The surface this nanobody covers on its target, a DUF3168 domain-containing protein, is a stretch of beta strands and neighbouring loops where hydrophobic side chains lie among many acidic ones.

Target sequence: MRLETIIERTRALGLPLAKDEFRETKETPLPELPYLVYITPQDNVSKSDDGTVGVRAIQAAIELYTDKIADSSLEKDIEQKVLYDVGFNKFQETIQSEDMVQTAYEFTIYEKIRKRGQ

Starting nanobody: QWQLVESGGGLVQAGGSLRLSCTASGRTVSYNAMGWYRQTAGNEREWVAYIASDGYTKYADSVKGRFTISRDNAKNTVYLQMNSLKPEDTAVYYCAAYVGNTGYYEDPDGAASWGQGTPVTVSS

Predicted starting complex, target first:
Amino acid sequence: MRLETIIERTRALGLPLAKDEFRETKETPLPELPYLVYITPQDNVSKSDDGTVGVRAIQAAIELYTDKIADSSLEKDIEQKVLYDVGFNKFQETIQSEDMVQTAYEFTIYEKIRKRGQ
Amino acid sequence: QWQLVESGGGLVQAGGSLRLSCTASGRTVSYNAMGWYRQTAGNEREWVAYIASDGYTKYADSVKGRFTISRDNAKNTVYLQMNSLKPEDTAVYYCAAYVGNTGYYEDPDGAASWGQGTPVTVSS
Repeated sequence: MRLETIIERTRALGLPLAKDEFRETKETPLPELPYLVYITPQDNVSKSDDGTVGVRAIQAAIELYTDKIADSSLEKDIEQKVLYDVGFNKFQETIQSEDMVQTAYEFTIYEKIRKRGQ
Repeated sequence: QWQLVESGGGLVQAGGSLRLSCTASGRTVSYNAMGWYRQTAGNEREWVAYIASDGYTKYADSVKGRFTISRDNAKNTVYLQMNSLKPEDTAVYYCAAYVGNTGYYEDPDGAASWGQGTPVTVSS
């Protein structure tokens, strides 16, 4: 499976979506809640293979930002429409200074490594 | 929930160097921004350095060019390399974990988890 497949499913939810963070500028304020972020950490891990076809382990996360933790249909949408075929760990944290809740889905994607020239 | 433990503090003469470490347990920090703060007696915690999950860094003006924050996600650890130390760098240094990569790093109330602190003393 490719990480891009998960990102495409996430984008299809129709909420504002950014990689790593929404960068607030004078011209680009933060979106209204709810919004989504996806995280691809600094890659410092690779798996060895048998020398013919490699598999890369990609750590990733999807983060949902809301103003409440009440029974959210958005959590169900992520779990049932985006991550239905991927194992994940789910965490919820309050961001006290912003009156927001983050719901984070942390997972690993295993992608086939292609040689140069595809 | 992260449990953060700092180490590497101590006594050093001005012009010297120290490397602080912050090791997380309970949850990986790979997806989160991490930071360092410092505090002197009678003062509020002061932001020192920030590192996002993708390796992007920022520094307080007072430490730019002297301090380097880095991360090793495989070890669940964040480092602060402190060079050219000055007596005004004397403080208790705290590691912080943030929810996501948000720009809350200059406000101590933006941190979700804190370490216990590691004292650094720089003698003249």

Numbering runs sequentially along each chain, not by an antibody scheme. Every structure and binding effect here is computed rather than measured.

Problem: What's the likely effect of N101D?

Solution: Likely a large loss in binding. The binder's Asn101, in CDR3, hydrogen bonds to the backbone of target Asp20, and the variant has no reliable bound position. Aspartate cannot donate that bond and may be repelled by the target's acid.

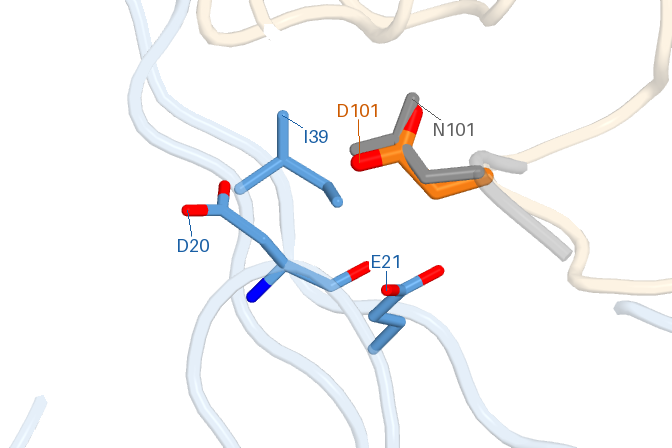
N101D overlaid on the earlier pose near target Asp20, Glu21 and Ile39, with the old side chain gray, the new orange and target residues blue. Only one of the repeated predictions is pictured each time, with dashes for its possible hydrogen bonds; the discussion ignores those that don't recur across predictions.

Problem: Does V29I+Y31N+V99P weaken or strengthen binding?

Solution: It sharply weakens predicted binding. In CDR1, Val29 makes no lasting contact, but Tyr31 nestles against target Ile39, Pro41, Gln59, Ala60, Ala61 and Glu106. CDR3's Val99 rests on target Glu93, Ile95 and Gln102. The variant cannot be placed confidently; lost packing is a plausible cause, though no single edit can be blamed.

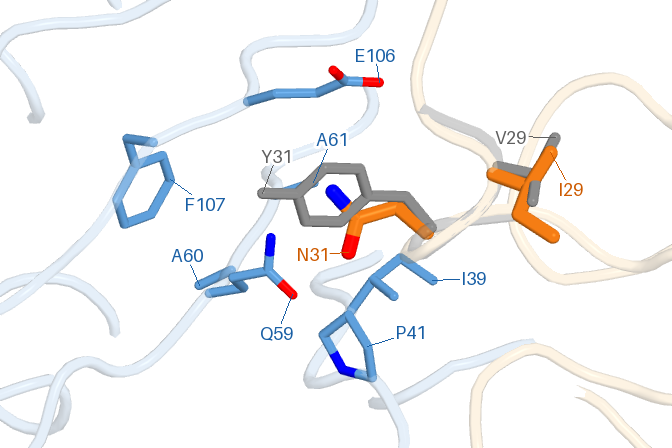
Y31N and V29I overlaid on the earlier pose near target Ile39, Pro41 and Glu106.

Problem: How does R27K+S53Q+N101S affect recognition of the target?

Solution: Predicted recognition suffers. CDR1's Arg27 lies against target Phe91 and forms salt bridges with Glu93 and Glu106, while CDR2's Ser53 pairs backbone to backbone with target Gln42. Both change along with the binder's Asn101, and the resulting pose is too uncertain to show which matters.

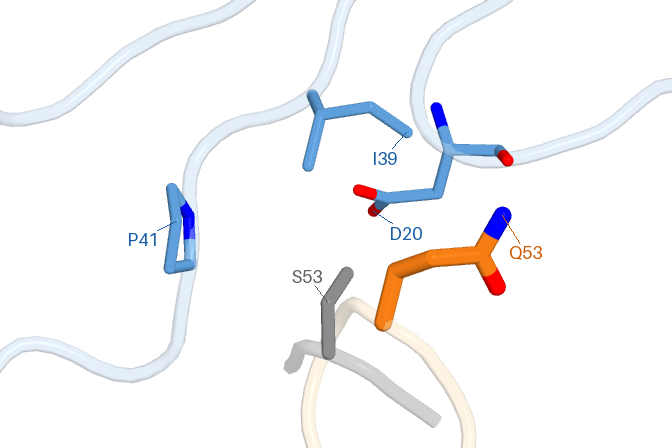
S53Q overlaid on the earlier pose near target Asp20, Ile39 and Pro41.

Problem: What's the likely effect of R27K alone?

Solution: Likely a large loss in binding, with no dependable pose. Lysine keeps the charge but lacks arginine's flat, branched tip, which probably suits reaching both target glutamates beside Phe91. The contacts don't explain why the previous variant fares less badly.

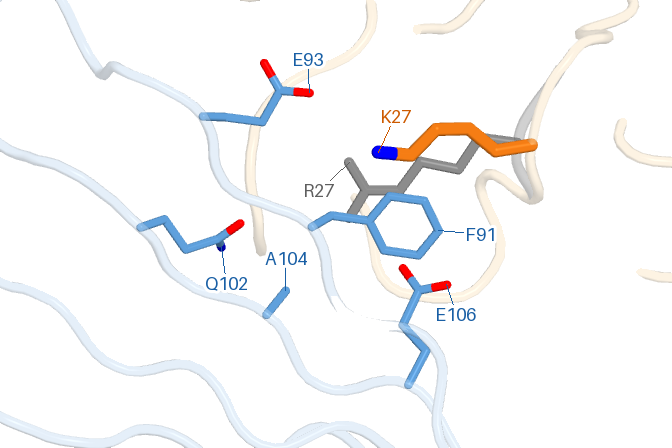
R27K overlaid on the earlier pose near target Phe91, Glu93 and Glu106.

Problem: Does D54T weaken or strengthen binding?

Solution: It strengthens predicted binding. CDR2's Asp54 holds a negative charge close to target Asp20. Neutral threonine settles against that same residue, presumably relieving the repulsion. D54T is carried forward in the best design so far.

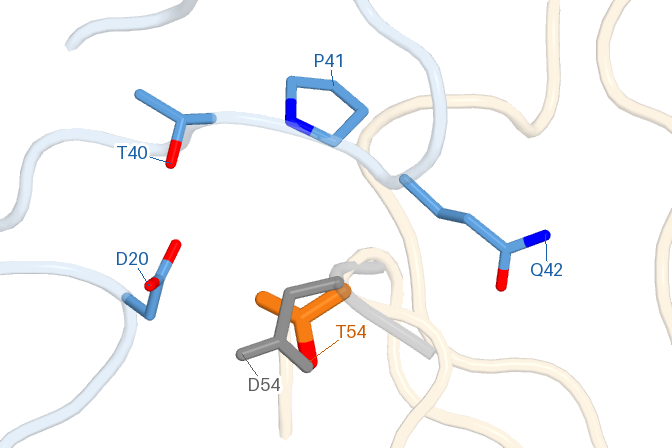
D54T beside target Asp20, Thr40, Pro41 and Gln42.

Problem: What does Y31R+N32E+N101P do to recognition?

Solution: Predicted recognition suffers badly, and no convincing complex emerges. The binder gives up the Tyr31 ring and the hydrogen-bonding side chain of Asn101. CDR1's Asn32, which only grazes target Glu106, becomes an acid beside an acid. Any of these could contribute.

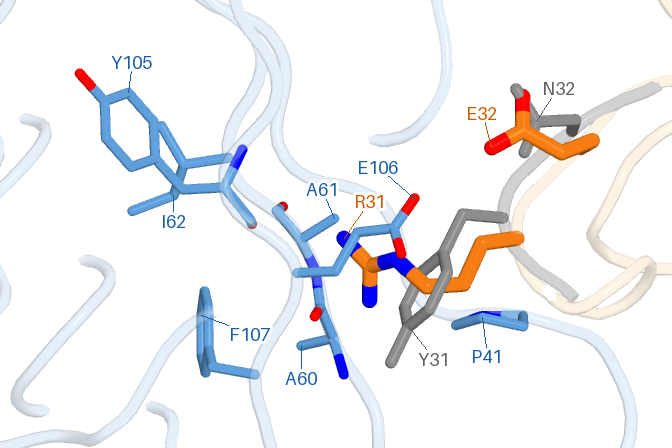
Y31R and N32E overlaid on the earlier pose near target Pro41, Ala60 and Glu106.

Problem: What's the likely effect of Y31N alone?

Solution: Likely a large loss in binding. This edit by itself leaves the nanobody without a trustworthy pose. Asparagine is probably too small and polar to replace a ring spread across target Ile39, Pro41 and Ala61.

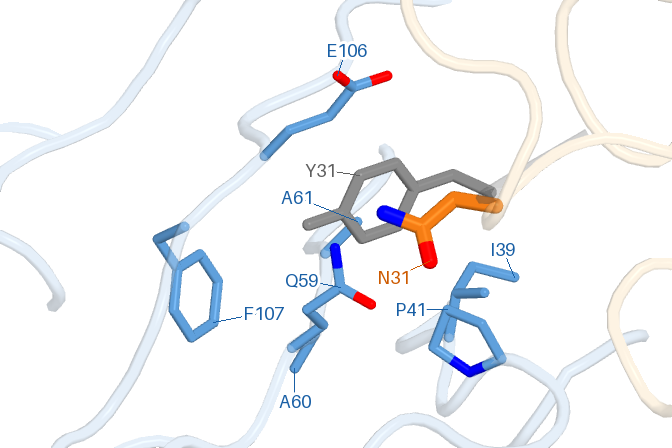
Y31N overlaid on the earlier pose near target Ile39, Pro41 and Ala61.

Problem: Does T28G+S30I+T102R weaken or strengthen binding?

Solution: It strengthens modelled binding. In CDR1, Gly28 gives up threonine's faint contact with target Glu106, while Ile30 keeps serine's contact with target Pro41 and also reaches Gln59. In CDR3, the largely unengaged Thr102 becomes an arginine that hydrogen bonds to target Tyr35 and forms a salt bridge with Glu98.

Elsewhere, binder Tyr31 gains a hydrogen bond to the target's Ala60 backbone, binder Ser53 meets target Pro41, and the backbone of framework Arg71 bonds to target Gln42. The credit cannot be divided, and all three edits carry forward.

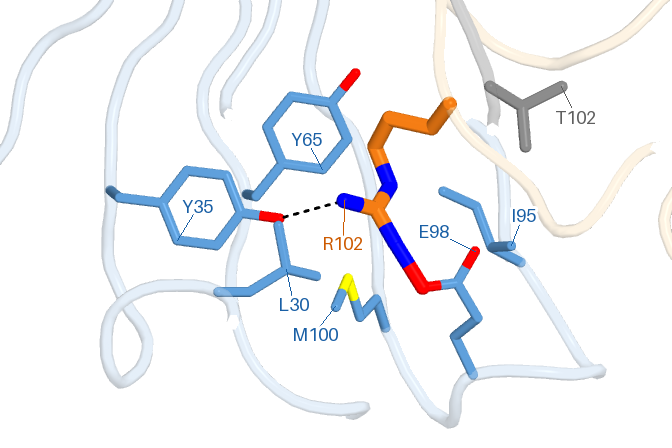
T102R beside target Tyr35, Ile95 and Glu98.

Problem: How well does the binder recognise the target after S53D+R102W+G110A?

Solution: Far less well, by prediction, and its placement is unresolved. Tryptophan cannot keep Arg102's salt bridge to target Glu98, and binder Asp53 may put negative charge back near target Asp20. CDR3's Gly110 only brushes target Ser97, but its edit cannot be ruled out.

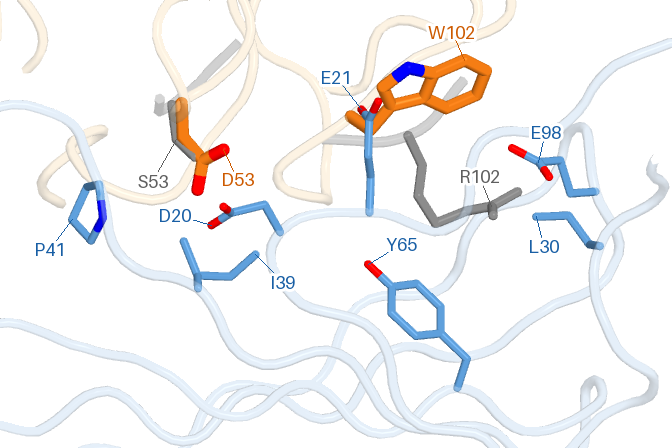
R102W and S53D overlaid on the earlier pose near target Asp20, Tyr65 and Glu98.

Problem: What's the likely effect of R27V?

Solution: Likely a large loss in binding, without a reliable bound arrangement. Short, uncharged valine cannot form arginine's salt bridges with target Glu93 and Glu106, which plausibly explains the drop.

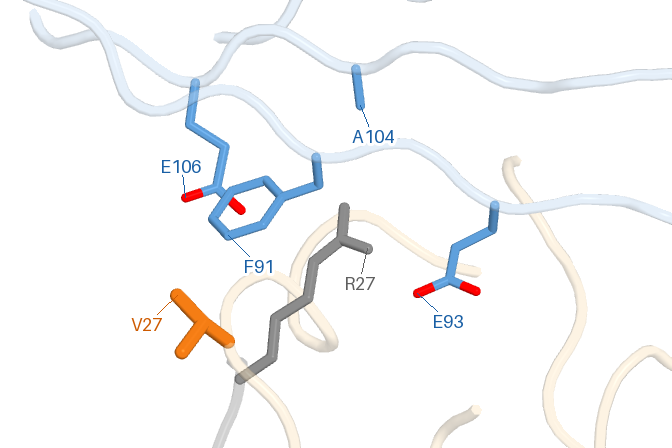
R27V beside target Phe91, Glu93 and Glu106.

Problem: Does R102Y weaken or strengthen binding?

Solution: It strengthens predicted binding. Arginine's salt bridge and its bond to target Tyr35 go, but tyrosine lies against target Ile95 and Glu98 and hydrogen bonds to Ser97 and Glu98. A ring with a polar tip seems to suit this loop better than a positive charge. Tyr102 joins the best design so far.

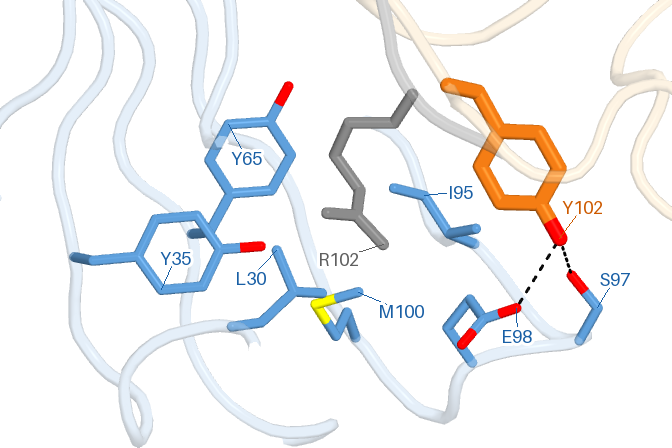
R102Y beside target Tyr35, Ile95, Ser97 and Glu98.

Problem: How does R27L affect recognition?

Solution: Predicted recognition suffers greatly, and the pose is again uncertain. Leucine might still cover target Phe91, but offers the neighbouring glutamates nothing. Together with lysine and valine, it suggests this site needs both arginine's charge and its shape.

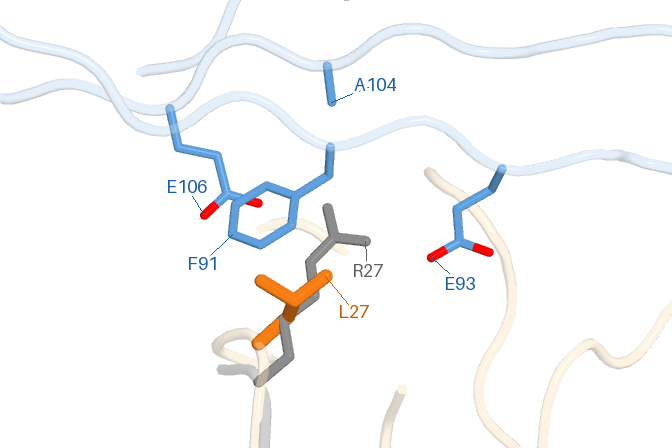
R27L overlaid on the earlier pose near target Phe91, Glu93 and Glu106.

Problem: What's the likely effect of G100N?

Solution: Likely a loss in binding. CDR3's Gly100 skims target Glu63, Tyr65 and Gln102. Asparagine presses against target Tyr65 and Ile95, and the binder's Val99 backbone gains a hydrogen bond to target Gln102. However, binder Asn101 loses its bond to target Asp20, and binder Tyr102 lets go of target Ile95 and Ser97. The added side chain apparently unsettles its neighbours.

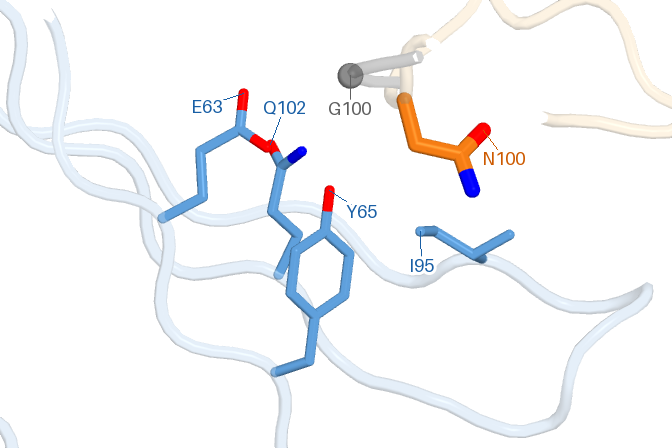
G100N beside target Glu63, Tyr65, Ile95 and Gln102.

Problem: Does S53M weaken or strengthen binding?

Solution: It greatly weakens predicted binding. Methionine reaches target Asp20 and Ile39, but serine's backbone pairing with target Gln42 disappears, as do the bonds from framework Arg71 and Asn73 to that residue. Binder Thr54 also leaves target Asp20. The extra bulk probably pushes CDR2 away.

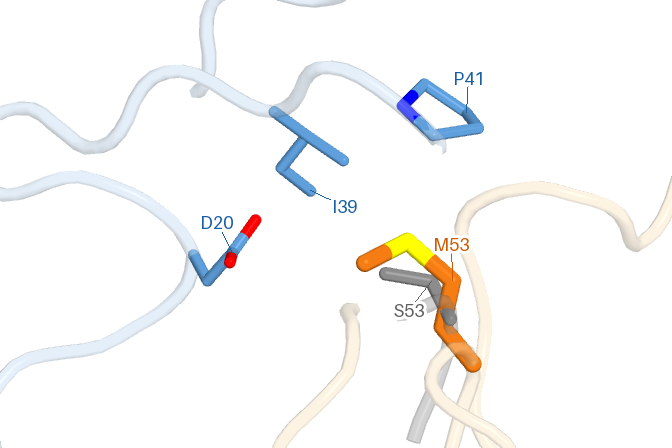
S53M beside target Asp20, Ile39 and Pro41.

Problem: What happens to recognition with Y31F+G55D+D109G?

Solution: Predicted recognition suffers heavily. Binder Phe31 keeps the ring's packing but, lacking a hydroxyl, loses the bond to the target's Ala60 backbone. CDR2 position 55 and CDR3 position 109 stay in marginal contact with target Gln42 and Ser97, respectively. Binder Ser53, Arg71 and Asn73 all lose their bonds to target Gln42. Which edit is responsible remains open.

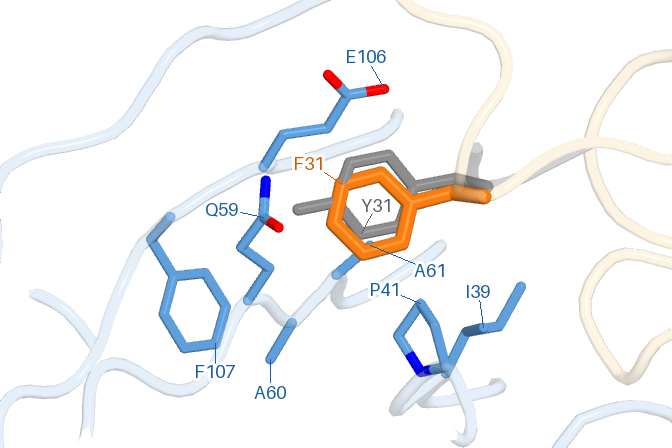
Y31F beside target Ile39, Pro41 and Ala60.

Problem: What's the likely effect of I30T?

Solution: Likely a large loss in binding. Threonine still meets target Pro41 but no longer Gln59, and framework Arg71 loses its bond to target Gln42. Like the original serine, it seems too small and polar to fill this spot.

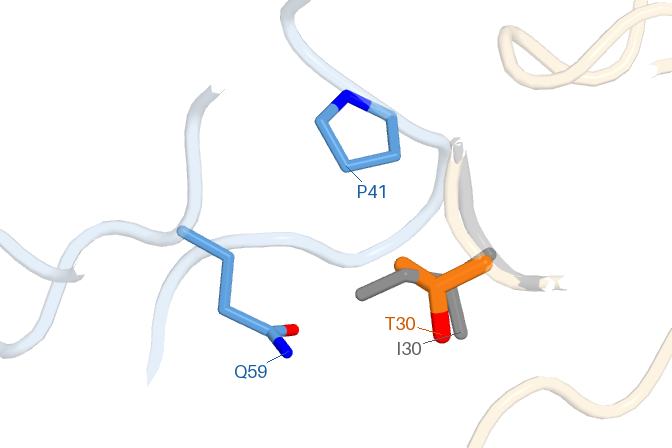
I30T beside target Pro41 and Gln59.

The best design overall carries T28G+S30I+D54T+T102Y. It is predicted to bind far better than the start, with a confidently modelled interface.

Final nanobody: QWQLVESGGGLVQAGGSLRLSCTASGRGVIYNAMGWYRQTAGNEREWVAYIASTGYTKYADSVKGRFTISRDNAKNTVYLQMNSLKPEDTAVYYCAAYVGNYGYYEDPDGAASWGQGTPVTVSS

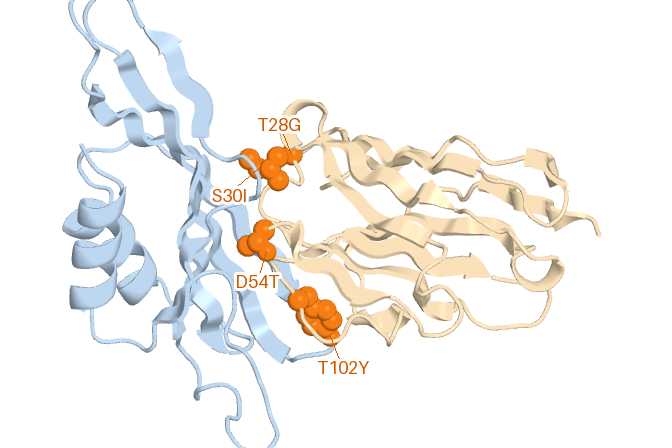
The final complex, with the target pale blue, the binder pale orange and side chains that differ from the start as orange spheres.

Against this target, the predictions favor a CDR1 with arginine at 27 to span target Glu93 and Glu106, a hydrophobic isoleucine at 30, and tyrosine at 31 to cover the patch around target Ile39 and Pro41. In CDR2 they favor a small serine at 53 and a neutral threonine at 54, leaving target Gln42 hydrogen bonded to both loop and framework. In CDR3 they favor glycine at 100, asparagine at 101 for the target's Asp20 backbone, and tyrosine at 102 against target Ile95, Ser97 and Glu98. Binder Val99 and Tyr104 add packing, though neither is tested alone.

They disfavor acids near target Asp20, substitutes for binder Arg27 or Tyr31, and added bulk at binder positions 53 and 100, where new contacts come at the cost of existing hydrogen bonds.